The target is the lactose/cellobiose-specific IIB subunit of an Anaerofustis PTS system: MITVLVVCGSGVATSTLASEKLKSLCKDENIEIDTYQCKTSDAKARKKMIDPDIIVTTTNMNEEFDIPVINGKALISEVGIKEFKLEFFEAMVKLLGSKSSSVQNG

The starting binder is a 124-residue nanobody: AVQLQASGGGFVQPGGSLRLSCAASGFTFSTVTMGWFRQAPGKEREFVSYILPNSGVTYYADSVKGRFTISRDNSKNTVYLQMNSLRAEDTATYYCAKLATGRVGITVEYYLYWGQGTQVTVSS

The two are predicted to dock like this:
């Protein structure tokens, strides 16, 4: 199961809204995901603790991570949601393909 | 009952093209990830491609990337595989398959239902 860390700059309500929208988009693809939420200031620590597959952020982050970090402001604003879906699901399928390729090659 | 009928195979020369079709029935096609696999004689069934139902995002095995294009038409309950620049190593029986709910990937066990397959032969 793919795990997503949702990072927001302000309140719990914004991160909850983004997380629920993301789950809804995944449900439209018949894909289940786990989501975890945190503030920008906690992202590094939460990434270490949860070990997520993808980070989706609704705010600007300058930190570098060794996993995809995708701008998810569209989850809140609804502006550019089609572009977000393409970027997010392209990252998703690459991760699922990579994991399955490892199993298939072993 | 779930039914998947793959068709469009045949004999072609290297460099040629074929388009496979897979007609589906017995399930809500528009909500399901569909995929293509292939199996050459004496080899395991291997992943070729899949396509997500809503976004239309696609994924391809490295061996076919840039040459094959998967597509779907939800109004006709049909998934397609356009195969261009065919090579001898593409010779196989091609199967379409329906993905299990809650799973995504290229692992054969994630696909619950399979068509009968259609033969593709690429030879001089």
């Amino acid at each position: 199961m793919i795990t997503v860390l949702v990072v927001c700059g302000s309140g719990v309500a914004t991160s909850t809204l983004a997380s629920e929208k993301l789950k809804s988009l995944c449900k439209d693809e018949n894909i289940e995901i786990d989501t975890y939420q945190c503030k920008t200031s906690d992202a590094k620590a939460r990434k270490k603790m949860i070990d997520p597959d993808i980070i989706v952020t609704t705010t600007n982050m300058n930190e570098e991570f060794d996993i995809p970090v995708i701008n998810g402001k569209a989850l809140i604003s609804e502006v550019g949601i089609k572009e977000f879906k393409l970027e997010f699901f392209e990252a998703m399928v690459k991760l699922l393909g990579s994991k399955s390729s490892s199993v298939q090659n072993g | 009952a779930v039914q998947l009928q793959a068709s469009g195979g045949g004999f072609v020369q290297p460099g040629g093209s074929l388009r496979l079709s897979c007609a589906a029935s017995g399930f809500t096609f528009s909500t399901v990830t569909m995929g293509w696999f292939r199996q050459a004689p004496g080899k395991e069934r291997e992943f070729v491609s899949y396509i997500l139902p809503n976004s239309g995002v696609t994924y391809y095995a490295d061996s076919v990337k840039g040459r094959f294009t998967i597509s779907r038409d939800n109004s006709k309950n049909t998934v397609y595989l356009q195969m261009n620049s065919l090579r001898a190593e593409d010779t196989a029986t091609y199967y379409c398959a329906k993905l299990a709910t809650g799973r995504v990937g290229i692992t054969v066990e994630y696909y619950l239902y399979w068509g009968q397959g259609t033969q593709v032969t690429v030879s001089s």

The site combines target residues D28 to I31, where a helix runs into a loop, with a second helix spanning K85 to G97, and S100 just beyond it. The nanobody meets this surface through CDR2 and CDR3. Numbering is sequential along each chain, and every mutation is in the binder. All structures and outcomes here are computed predictions, untested by experiment.

## V57L

Binder V57, in CDR2, rests against target F89, E90 and V93. Does V57L strengthen binding? No, predicted binding is far weaker than for the starting design, and no reliable pose emerges. Leucine is also hydrophobic, so its extra length or different branching may be the problem.

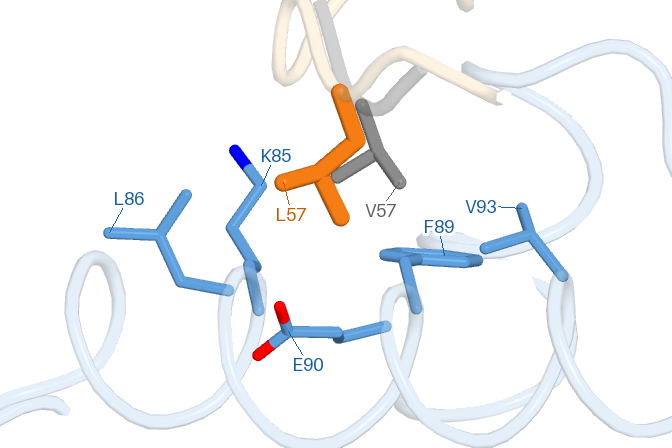
V57L beside target K85, L86, F89, E90 and V93, with the old side chain gray, the new one orange and target residues blue. In every panel, a dashed line is a polar contact in that particular model; only those that persist from model to model count as bonds in the text.

## L99G

Binder L99, in CDR3, has no consistent contact with the target. Does L99G impair binding? No, it greatly improves predicted binding and becomes the running best. Glycine makes no steady contact either, but the backbones of binder G102 and R103 gain hydrogen bonds to target N30. Less bulk or more flexibility may let CDR3 settle against the target loop.

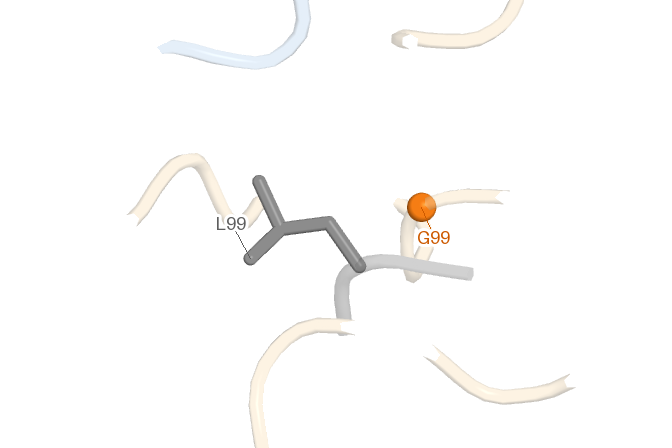
L99G, with no target residue near enough to draw.

## V57Y

In the running best, binder V57 touches target L86 as well as F89, E90 and V93. Is the V57Y variant a stronger binder? No, it is predicted to be much weaker, with no dependable pose. Tyrosine's ring probably needs more room than the helix allows.

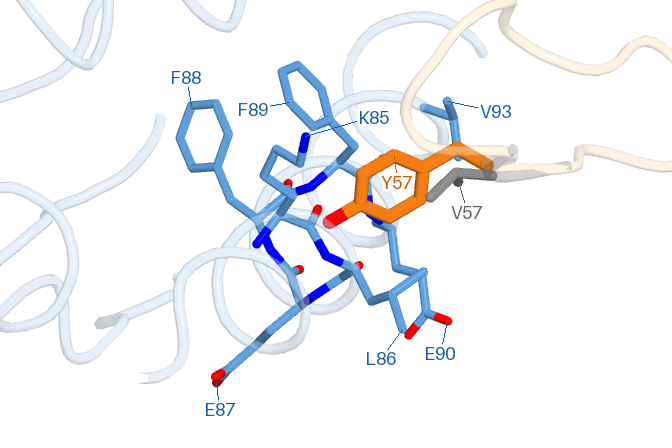
V57Y laid onto the earlier design's pose, beside target K85 to E90 and V93.

## S55N

Binder S55, in CDR2, hydrogen-bonds to target E29 through both backbone and side chain. Does S55N tighten binding? No, modelled binding falls sharply, and the nanobody's placement becomes uncertain. A longer amide may be unable to meet the carboxylate as the short hydroxyl does.

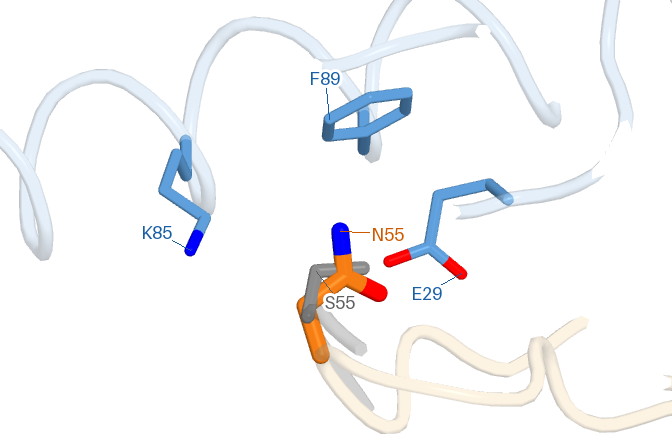
S55N with target E29, K85 and F89.

## V57F

Binder V57 sits among target L86, F89, E90 and V93. Does V57F impair binding? Yes, predicted binding is severely impaired, without a convincing pose. Leucine, tyrosine and phenylalanine are all larger than valine, which suggests a size limit here.

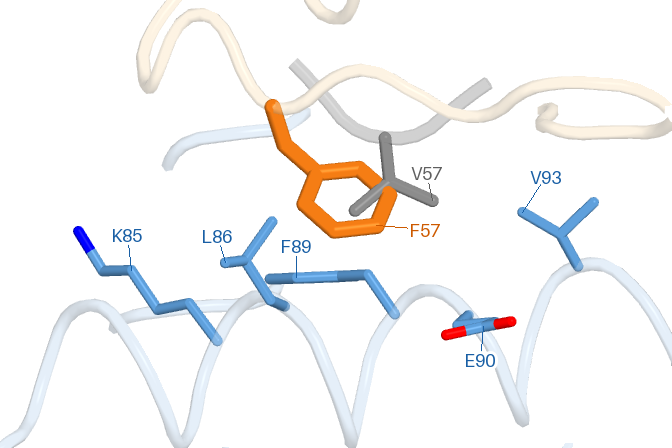
V57F with target K85, L86, F89, E90 and V93.

## P53H

Binder P53, in CDR2, lies against target E29. Is the P53H variant a stronger binder than the running best? No, it is computed to be far weaker. Without a trustworthy pose the cause is unclear, though proline's rigid ring may shape the turn that grips E29.

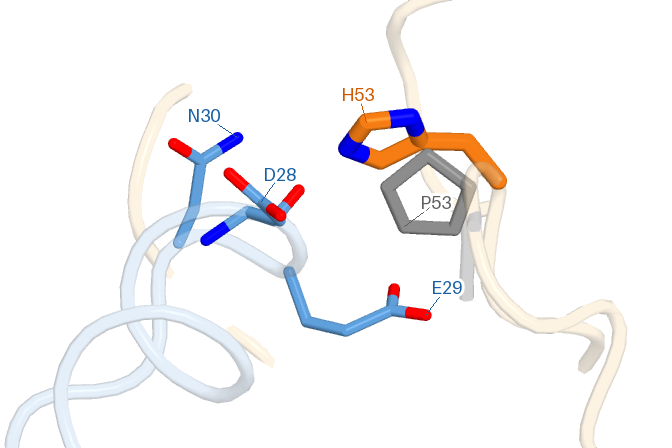
P53H with target D28, E29 and N30.

## Y59M

Binder Y59, in CDR2, covers target V93 and G97. Does Y59M strengthen binding? No, predicted binding gets much weaker. Methionine only grazes those residues. Elsewhere, binder N54 gains contact with target E29, and the backbone-to-backbone bond with target N30 shifts from binder R103 to G102. A broad ring probably suits the flat patch at G97 better than a flexible chain.

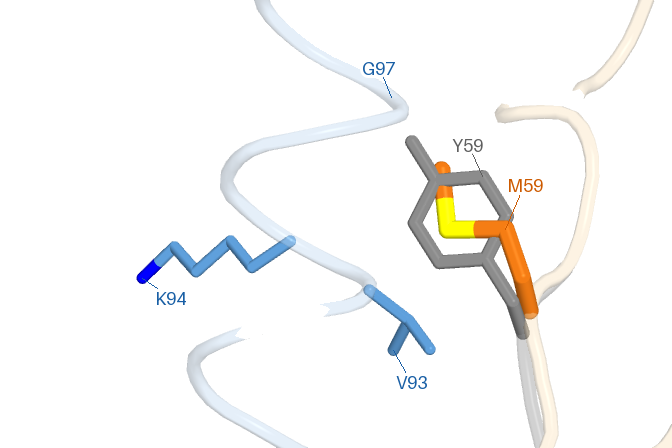
Y59M with target V93, K94 and G97.

## Y59G

Does Y59G, which removes the same ring from target V93 and G97, impair binding? Yes, modelled binding suffers badly, and no clear pose remains. Together with methionine, this suggests that tyrosine's packing is an important support for the interface.

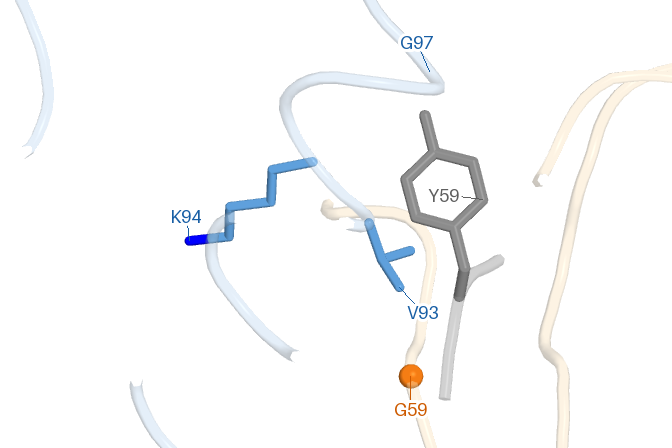
Y59G with target V93, K94 and G97.

## P53D

P53D puts an acid in place of the proline touching target E29. Is this variant a stronger binder than the running best? No, it is predicted to be far weaker and cannot be placed reliably. Repulsion from target D28 and E29 could add to the cost of losing proline.

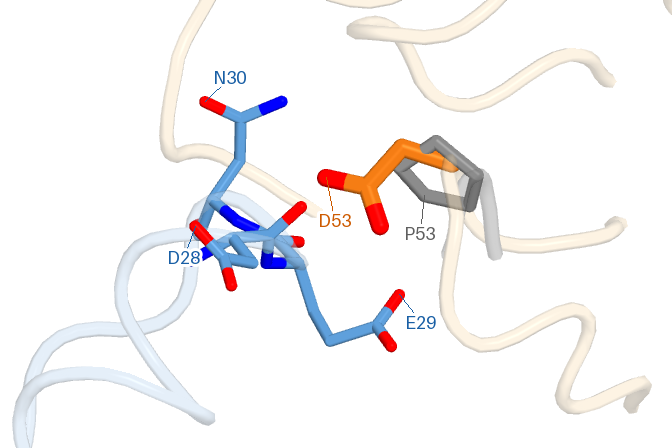
P53D laid onto the earlier design's pose, beside target D28, E29 and N30.

## P53G

Does P53G, which leaves no side chain where proline meets target E29, strengthen binding? No, predicted binding drops steeply, again without a settled pose. Glycine adds neither bulk nor charge, so the loss of proline's shape and rigidity is the likeliest explanation for all three replacements.

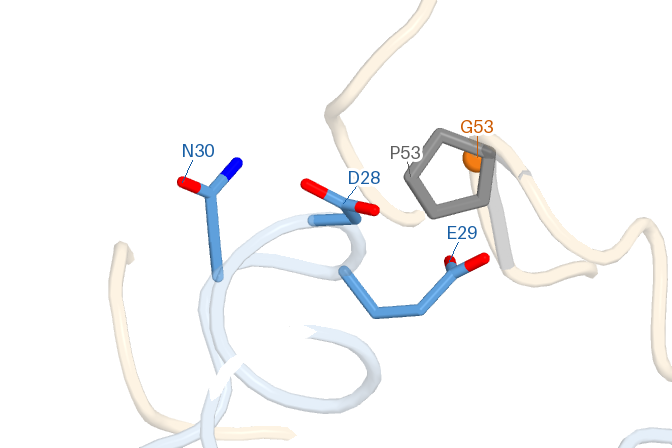
P53G with target D28, E29 and N30.

## V104N

Binder V104, in CDR3, nestles against target I31 and L96. Does V104N impair binding? Yes, predicted binding is impaired. Asparagine keeps the I31 contact and hydrogen-bonds to the target backbone at E29 and N30, while binder N54 gains contact with E29. But L96 is left behind, and the new bonds apparently do not repay the lost hydrophobic packing.

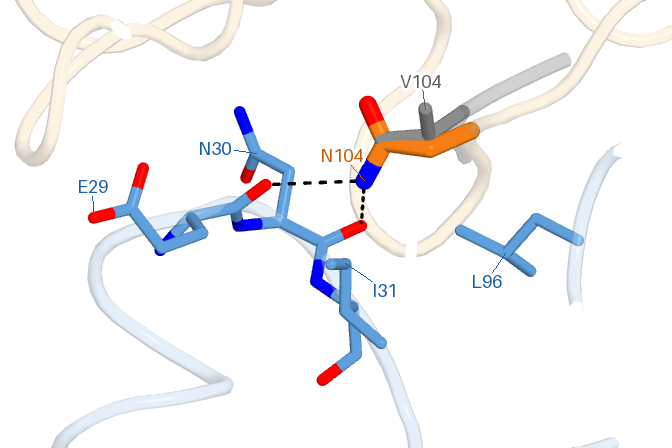
V104N with target E29, N30, I31 and L96.

## V32A

Binder V32, in CDR1, only brushes target N30. Is the V32A variant a stronger binder than the running best? Yes, it is predicted to be stronger, and V32A is carried forward with L99G. Alanine touches N30 just as lightly, so the contacts do not explain the gain.

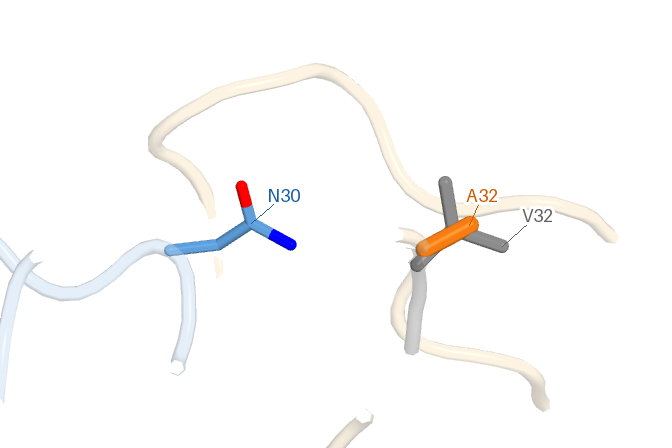
V32A with target N30.

## I106S

Binder I106, in CDR3, leans on target S100 at the edge of the site. Does I106S strengthen binding? Yes, it strengthens modelled binding and joins the running best. Serine hardly reaches S100, and no new contact appears. A small polar residue may simply suit this polar edge better.

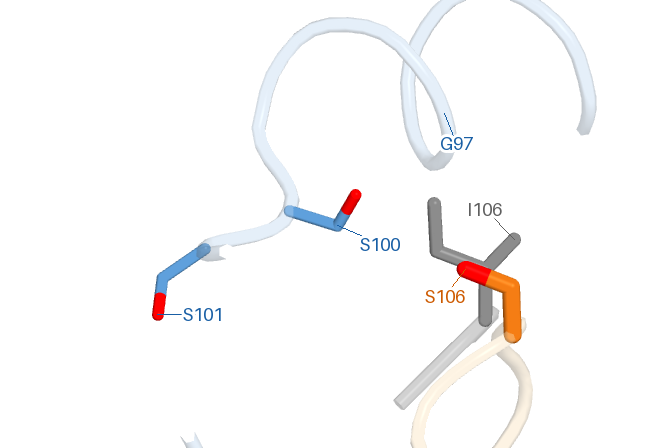
I106S with target G97, S100 and S101.

## N54I

Binder N54, in CDR2, touches target D28 and hydrogen-bonds to K85, while its backbone bonds to E29. Does N54I impair binding? No, predicted binding is left about intact, and the running best is unchanged. Isoleucine keeps the backbone bond and lies against both D28 and E29, which may offset losing the bond to K85.

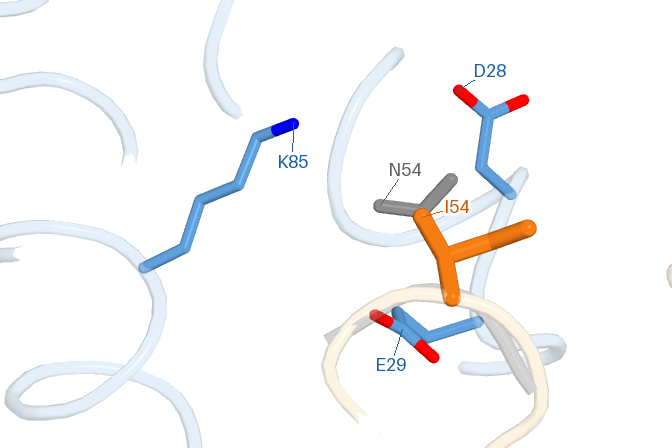
N54I with target D28, E29 and K85.

## T58N

Binder T58, in CDR2, makes only glancing contact with target V93. Is the T58N variant a stronger binder than the running best? No, it is computed to be much weaker. Asparagine still skims V93, but binder T31 and R103 lose their backbone bonds to target N30. Binder A100 gains one, and binder L52 picks up target I31. The mutation may act indirectly, by shifting how the loops sit.

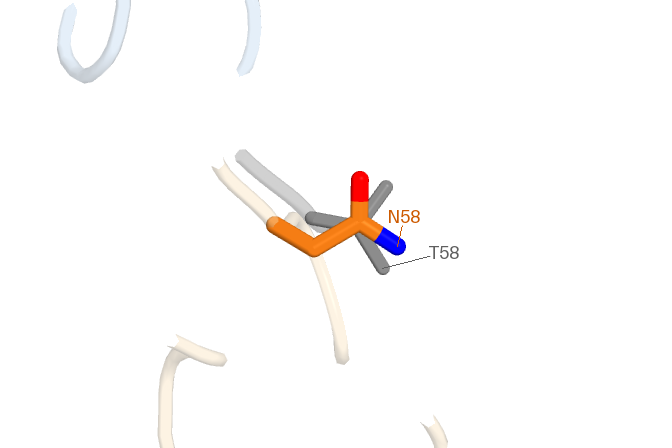
T58N, with no target residue near enough to draw.

## S55T

Binder S55 holds target E29 with its backbone and hydroxyl. Does S55T strengthen binding? No, predicted binding stays about the same, so serine remains. Threonine keeps those bonds and adds packing against target E29 and K85. Binder N54 also gains contact with E29, while binder V57 loses target L86. Set beside S55N, this suggests that the short hydroxyl is what matters.

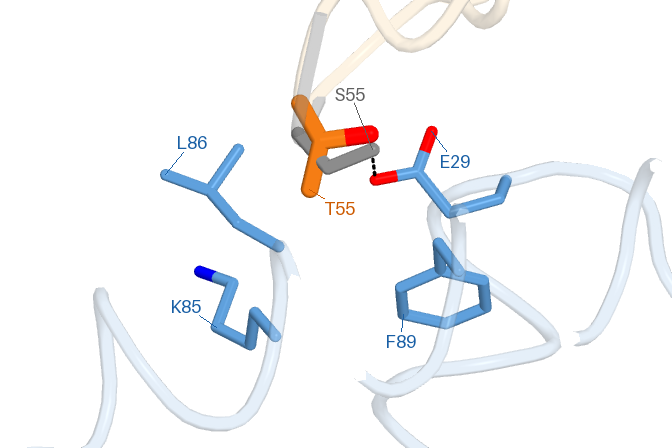
S55T with target E29, K85, L86 and F89.

## What this target wants

The best variant overall is V32A/L99G/I106S, predicted to bind far better than the start: AVQLQASGGGFVQPGGSLRLSCAASGFTFSTATMGWFRQAPGKEREFVSYILPNSGVTYYADSVKGRFTISRDNSKNTVYLQMNSLRAEDTATYYCAKGATGRVGSTVEYYLYWGQGTQVTVSS

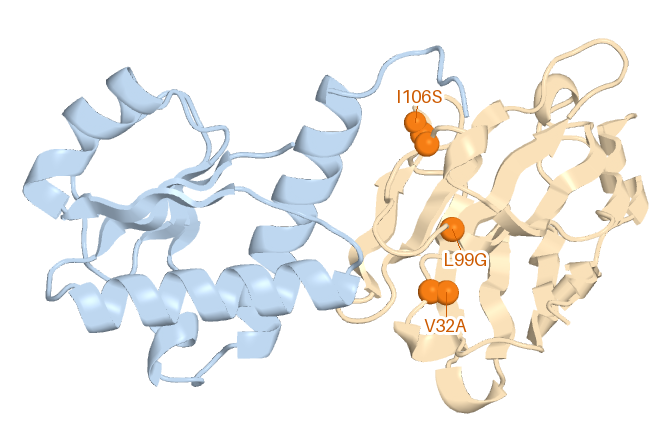
The final complex, with the target pale blue, the binder pale orange and side chains that differ from the start as orange spheres.

The predictions favor a closely fitted CDR2. Against the target helix around F89 and V93, that means a compact V57 and an aromatic Y59, alongside binder Y50 and L52. At target E29, it means proline at binder position 53 and serine or threonine at 55, while 54 accepts asparagine or isoleucine.

In the other loops, they favor a hydrophobic V104 against target I31 and L96, and small residues at binder positions 32, 99 and 106, none of which touches the target much. Target N30 is held by hydrogen bonds from binder T33 and the backbones of T31, G102 and R103.

The changes to avoid, by these predictions, are enlarging V57, replacing P53, removing the ring of Y59, and putting asparagine at binder position 55, 58 or 104.